Designing a nanobody against a Nostoc partition protein

The target is a ParB/RepB/Spo0J family partition protein from Nostoc, possibly a single domain of it.

Target sequence: MTNIQIKERKVTELHPHPKNDSIYGDEDIEQLAQDIERSKWVKPLIVTPEGTIISEHRRWKAVSSLGWVTVPVEEKEFTDEIAELEALLVLVK

Starting nanobody, numbered sequentially: EVQLVESGGGLVQAGESLRLSCAASGSLSNSGEVGWYRQPPGKQREGVAAIYISGYIQYAESVKGRFAISKANAKNTVYLQMNSLRPEDTAVYYCKVFKGGSSYWGQGTQVTVSS

Predicted structure:
Amino acid sequence: MTNIQIKERKVTELHPHPKNDSIYGDEDIEQLAQDIERSKWVKPLIVTPEGTIISEHRRWKAVSSLGWVTVPVEEKEFTDEIAELEALLVLVK
Amino acid sequence: EVQLVESGGGLVQAGESLRLSCAASGSLSNSGEVGWYRQPPGKQREGVAAIYISGYIQYAESVKGRFAISKANAKNTVYLQMNSLRPEDTAVYYCKVFKGGSSYWGQGTQVTVSS
């Protein structure tokens, strides 16, 4: 059984992955923000210890606009750049 | 509620520069995103540049190295410096603020780049 540790990180300490240079459409993020405001919950983001977001960029944008101070994250360390890029390609949405 | 007014658009020749300004009716602090989008003729609106709450700045690949976004919180104003303009940069440019779970948009300013 794998134990997953969920931490809280300040939203201002996180940033998009440099290779994720898509700028998303606002309509999807506005609905997501409304859903988050209603549920008061977000799926934990996957980030590096340095604060680079690997997955759930849209949720980070949404909670940031809502004034959240922290967001739940799962921190993952990658041993090299190729492994990190592979994770970005699989987990970015 | 945030009201946004863009200015600085116009007609220029390829290779020239323009600076766009966007005045906000309220504070730009604590905004999740402040940025610029553009809508080229006959195409969907696309993102150009954004400043996120963390201070991180993102650019569309097509404008990297030519455009620079900045904001002056004391003036409630965001800028887009557009250098080395190309005909494909022709579009209506919109200022956007994403705050409180809502997007606020300006009216748009036309930028036309002739060859």

All structures and binding effects here are computed predictions, not measurements.

Problem. In the nanobody's CDR2, Ser54 rests on target Thr12 and hydrogen-bonds to the Leu14 backbone, while Gln58 bonds to the target's Asn20 backbone and touches Ile23. What does Ser54Asn + Gln58Ile do?

Solution. Predicted affinity falls, and no reliable binding pose emerges. Isoleucine cannot keep glutamine's hydrogen bond and asparagine may crowd serine's site, but either substitution could be responsible.

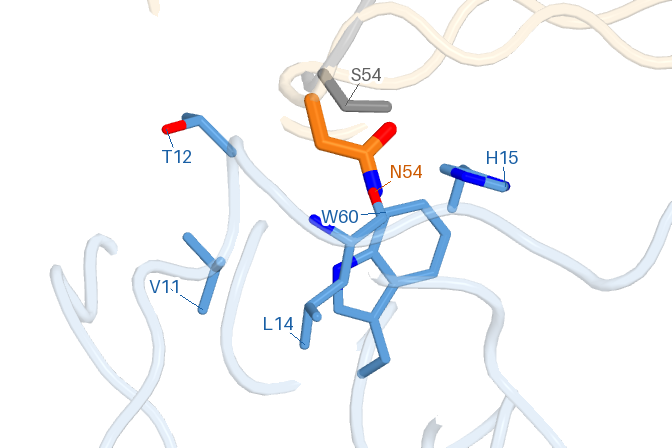
Ser54Asn, overlaid on the earlier pose near target Thr12 and Leu14, with the old side chain gray, the new one orange and target residues blue. Only one of the repeated predictions is pictured each time, with dashes for its possible hydrogen bonds; the text counts only contacts that most of the models share.

Problem. Ser103 in CDR3 lies against target Asp26 and hydrogen-bonds to Glu30. How does Ser103Asp fare?

Solution. It ranks far worse, with no dependable pose. A negative charge between two acidic residues is probably repelled.

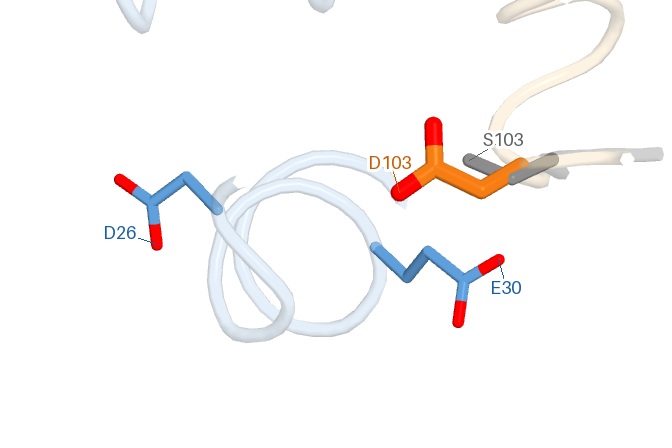
Ser103Asp beside target Asp26 and Glu30.

Problem. Lys96 in CDR3 forms a salt bridge with target Asp26, and Ser54 contacts target Thr12 and Leu14. What follows from Ser54Tyr + Lys96Arg?

Solution. The pair is predicted to impair binding and leaves the pose uncertain. Arginine keeps the charge but changes its shape, and tyrosine is much bulkier than serine. Their effects cannot be separated.

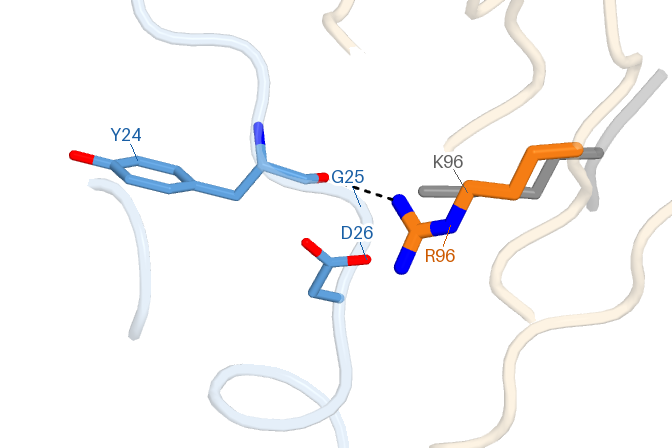
Lys96Arg near target Tyr24, Gly25 and Asp26.

Problem. Tyr52 in CDR2 sits against target Pro16, Trp60 and Lys61, hydrogen-bonding to the lysine. Does Tyr52Phe change anything?

Solution. Predicted affinity is about the same. Phenylalanine loses the hydrogen bond but keeps the packing and adds target Ile23, suggesting that the ring does most of the work in this design.

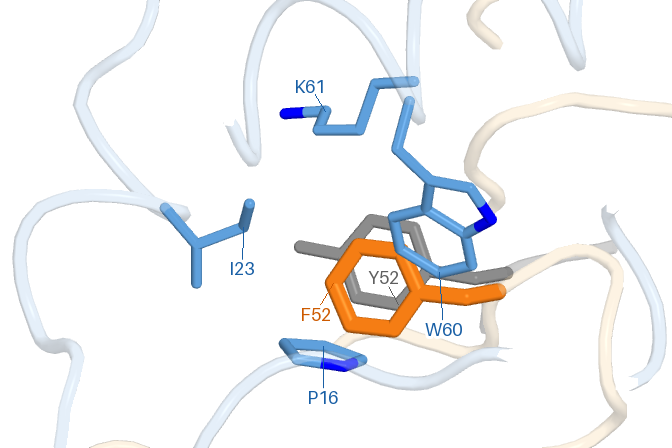
Tyr52Phe among target Pro16, Ile23, Trp60 and Lys61.

Problem. Ser103 touches target Asp26 and bonds to Glu30 through both side chain and backbone. What happens with Ser103Gly?

Solution. The design ranks level with the current lead. The backbone bond to Glu30 survives, so serine's side chain apparently contributes little.

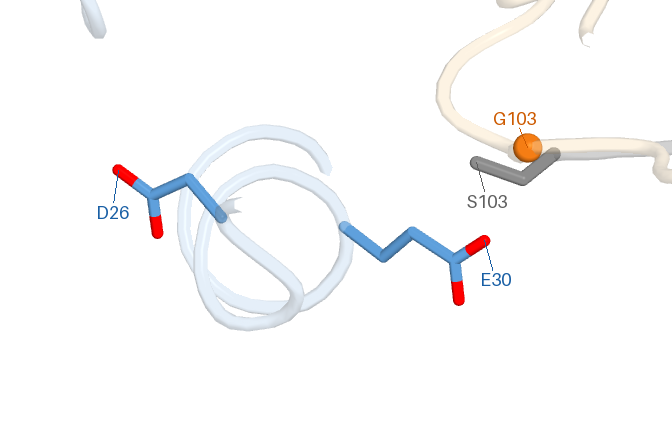
Ser103Gly beside target Asp26 and Glu30.

Problem. Lys99 in CDR3 only grazes target Ser65. What should we expect from Lys99Tyr?

Solution. Predicted binding hardly moves. Tyrosine is just as distant from the target, so this side chain probably lies outside the working interface.

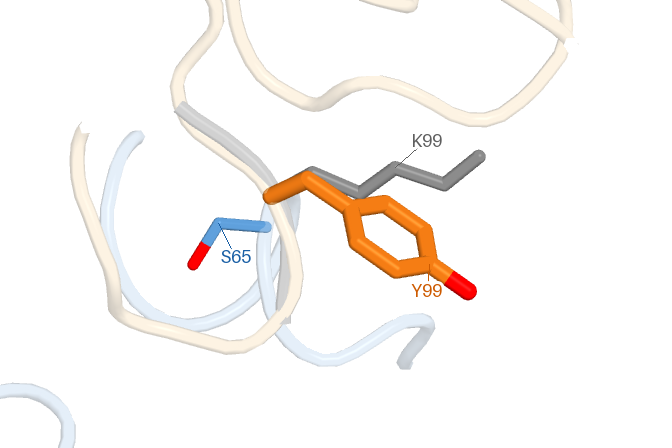
Lys99Tyr near target Ser65.

Problem. Gly100 in CDR3 shares a backbone-to-backbone hydrogen bond with target Ser65. How does Gly100Pro affect binding?

Solution. Predicted affinity drops sharply, and the complex has no trustworthy pose. Proline restricts the backbone and lacks an amide hydrogen, either of which could disrupt this close approach.

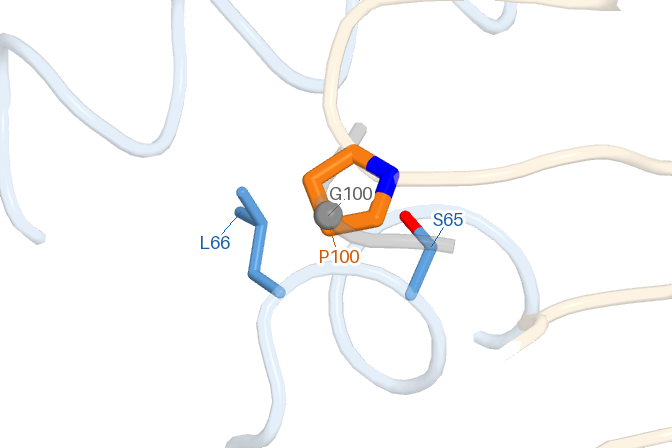
Gly100Pro near target Ser65 and Leu66.

Problem. What about Gly100Ile, at that same backbone contact with target Ser65?

Solution. This substitution is expected to hurt, though less than proline. The hydrogen bond disappears and isoleucine merely brushes Ser65. Since isoleucine retains its amide hydrogen, the loop probably needs glycine's small size or flexibility.

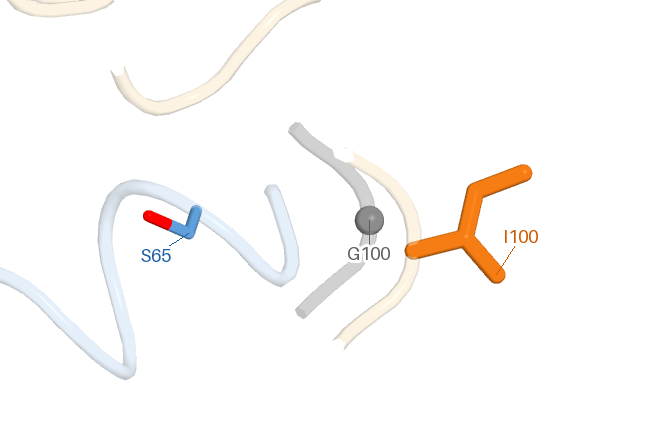
Gly100Ile near target Ser65.

Problem. Ile53 in CDR2 touches target Ser64, and Phe98 in CDR3 nestles against target Ile29, Lys61 and Ser65. What comes of Ile53Leu + Phe98Ile?

Solution. The design ranks far worse and yields no convincing pose. Both positions stay hydrophobic, which suggests that shape matters, although we cannot tell at which one.

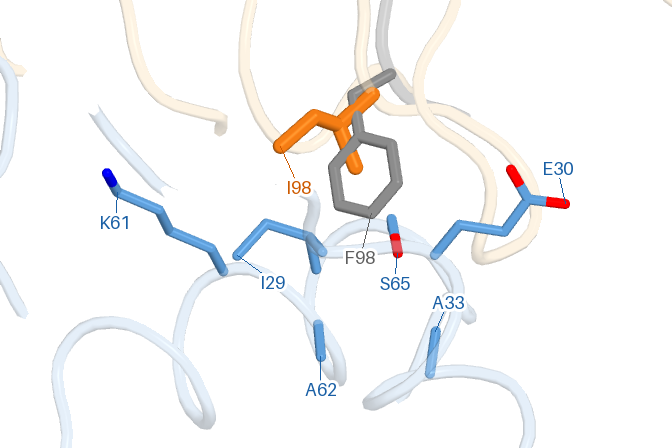
Phe98Ile near target Ile29, Lys61 and Ser65.

Problem. How does Phe98Trp alone behave where phenylalanine meets target Ile29, Lys61 and Ser65?

Solution. It is predicted to impair binding severely, again without a reliable pose. The larger ring system may not fit between these helical residues.

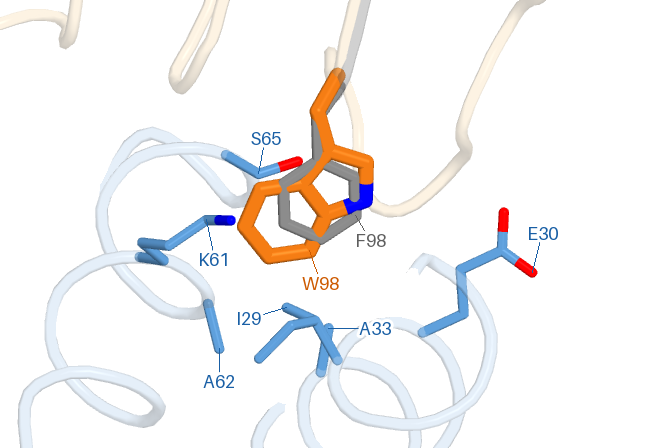
Phe98Trp near target Ile29, Lys61 and Ser65.

Problem. Ser103 still faces target Asp26 and Glu30. What does Ser103Arg do?

Solution. Predicted affinity rises, and this becomes the current lead. Arginine keeps the backbone bond to Glu30, adds a salt bridge to it, bonds to the Asp26 backbone and reaches target Ile29. Both its positive charge and its long carbon chain plausibly suit this site.

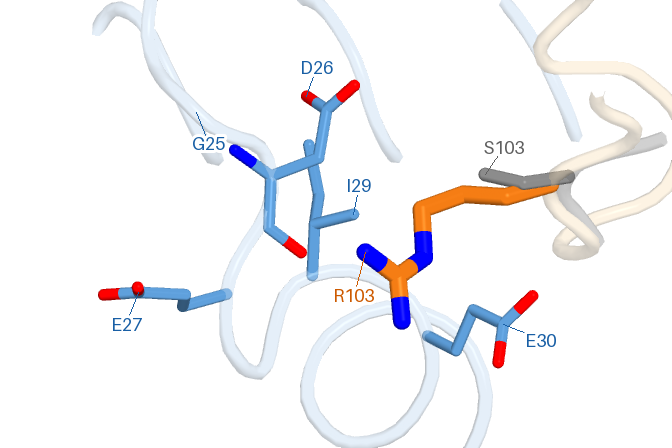
Ser103Arg beside target Asp26, Ile29 and Glu30.

Problem. In the current lead, Glu33 in CDR1 pairs with target Lys61 but also sits near the like-charged Asp26. Ser102 in CDR3 just skims target Glu30. What is the effect of Glu33Gln + Ser102Arg?

Solution. The pair is predicted to improve binding, and both substitutions are carried forward. Gln33 has no consistent target contact, and Arg102 only skims Glu30. Removing a negative charge and adding a positive one may suit this acidic region, but neither can be credited individually.

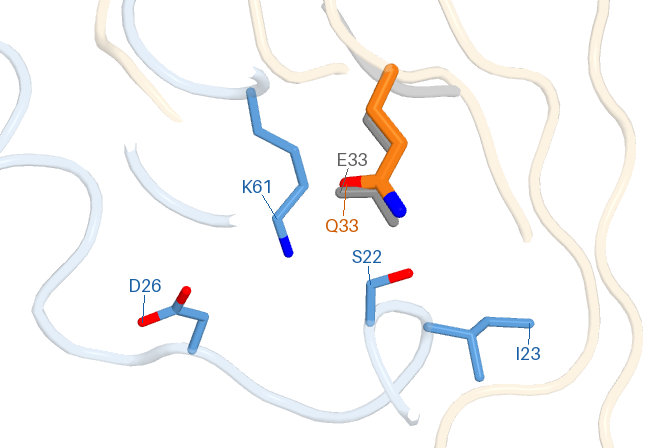
Glu33Gln near target Asp26 and Lys61.

Problem. Tyr52 now lies against target Pro16, Trp60 and Lys61 without a hydrogen bond. How does Tyr52Phe fare in this setting?

Solution. Predicted affinity decreases. The ring keeps its partners and adds target Ser22, while Phe98 loses contact with target Lys61 and Arg103 with target Ile29. These shifts may matter, but the contacts do not clearly explain why a previously neutral substitution now carries a cost.

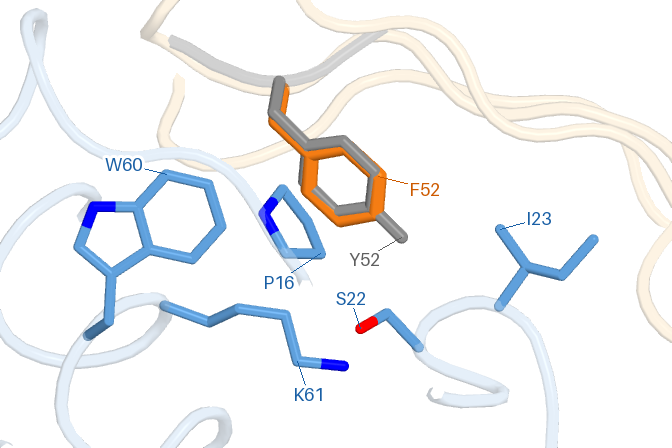
Tyr52Phe among target Pro16, Ser22, Trp60 and Lys61.

Problem. Phe98 in the current lead contacts target Ile29, Lys61, Ala62 and Ser65. What happens with Phe98Leu?

Solution. The design ranks about the same, and phenylalanine stays. Leucine loses Ala62 but holds the rest, while Tyr52 gains bonds to the target's Ser22 and Ile23 backbone. A hydrophobic side chain of suitable shape seems sufficient here, even without a ring.

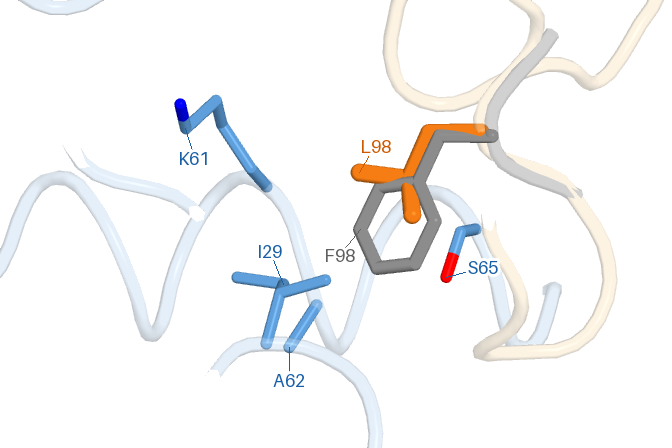
Phe98Leu among target Ile29, Lys61, Ala62 and Ser65.

Problem. Arg103 bonds to the target's Asp26 backbone, touches Ile29, and engages Glu30 through a salt bridge and a backbone bond. What does Arg103Leu do?

Solution. Predicted affinity increases, giving a new current lead. Leucine gives up arginine's polar side-chain contacts but keeps the packing against Ile29 and Glu30 and the backbone bond. Elsewhere, Tyr52 bonds to the target's Ile23 backbone and Ile53 reaches target Trp60. Arginine's advantage over serine may therefore have owed more to packing than to charge.

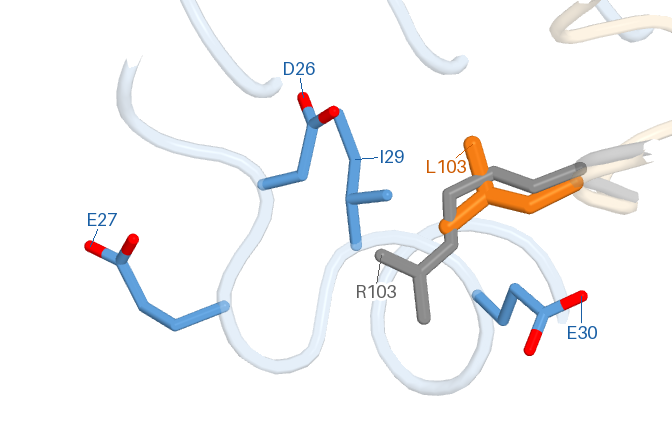
Arg103Leu beside target Asp26, Ile29 and Glu30.

Problem. Gln58 now hydrogen-bonds to the target's backbone at Asn20 and Ile23. How does Gln58Lys fare?

Solution. It is expected to help and joins the current lead. Lysine bonds to the backbone of target Pro18 and Asn20, where its charged amine probably suits the loop's carbonyl oxygens. Gln33 and Tyr52 also gain hydrogen bonds to this loop.

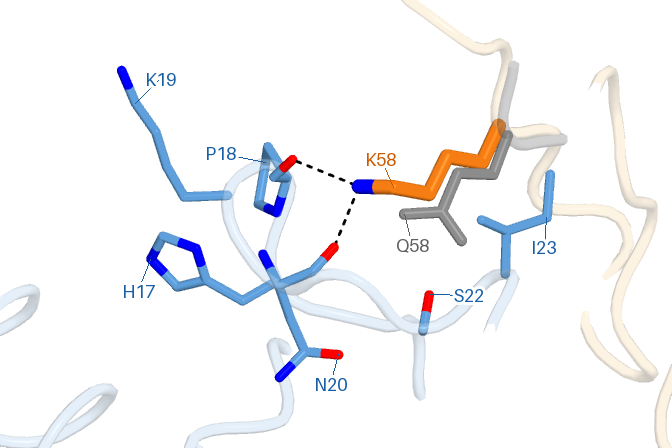
Gln58Lys near target Pro18, Asn20 and Ile23.

Problem. Gly32 in CDR1 lies at the edge of contact with target Lys61, Ser64 and Ser65. What does Gly32Ala bring?

Solution. Predicted affinity is essentially unchanged, so glycine remains. The methyl group packs against those residues, but Gln33 loses its bond to target Ile23 and its packing on Lys61, and Lys96 comes close to that like-charged lysine. The gains and losses may cancel.

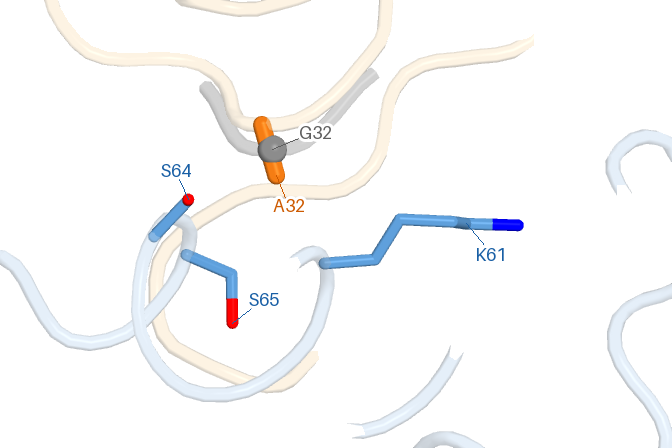
Gly32Ala near target Lys61, Ser64 and Ser65.

Problem. Phe98 touches target Ile29, Lys61, Ala62 and Ser65, while Leu103 covers target Asp26, Ile29 and Glu30. What results from Phe98Leu + Leu103Arg?

Solution. This design ranks worse. Arg103 regains the salt bridge with Glu30 and bonds to the target's Asp26 and Glu27 backbone, but Leu98 misses Ala62 and Gln33 loses contacts. The earlier single substitutions point toward arginine as the cost, though they were tested in different backgrounds.

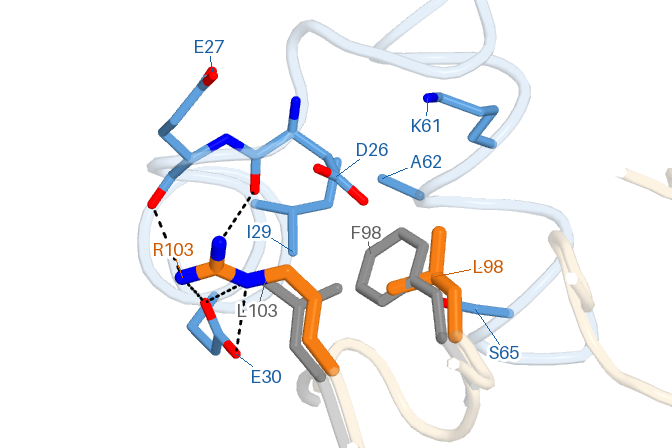
Phe98Leu + Leu103Arg near target Asp26, Ile29, Glu30, Lys61 and Ser65.

The best design overall carries Glu33Gln + Gln58Lys + Ser102Arg + Ser103Leu. It ranks far better than the starting nanobody, and its interface is predicted with confidence.

Final sequence: EVQLVESGGGLVQAGESLRLSCAASGSLSNSGQVGWYRQPPGKQREGVAAIYISGYIKYAESVKGRFAISKANAKNTVYLQMNSLRPEDTAVYYCKVFKGGRLYWGQGTQVTVSS

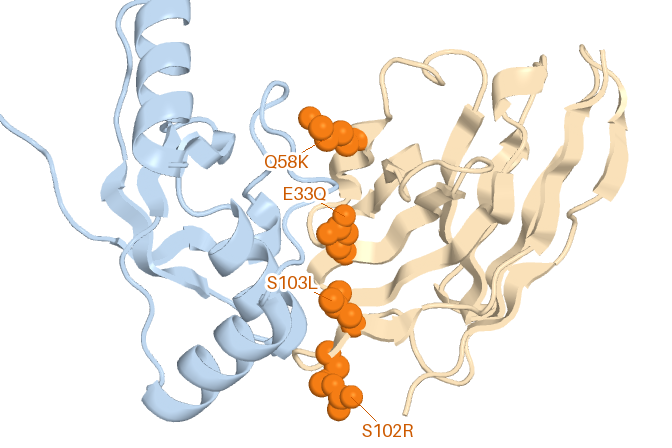
The final complex, with the target pale blue, the nanobody pale orange and side chains that differ from the start as orange spheres.

What does this target want from a binder? Against its helices, the predictions favor a well-fitted hydrophobic residue at nanobody position 98, phenylalanine or leucine, and glycine at 100 for the backbone bond to target Ser65. At 103, beside target Ile29 and Glu30, they prefer leucine even to arginine.

Along the target's loop, they favor lysine at 58 for the Pro18 and Asn20 backbone, and tyrosine at 52 against Pro16, Trp60 and Lys61. Nanobody Ile53, Ser54 and Tyr56 complete that face, though none was varied alone. Near the acidic residues, the final model has Lys96 paired with target Asp26 and Arg102 with target Glu30, alongside a neutral Gln33 whose benefit was seen only together with Arg102.

The predictions argue against aspartate at 103, tryptophan at 98, and proline or isoleucine at 100, with a more tentative warning against enlarging Ser54.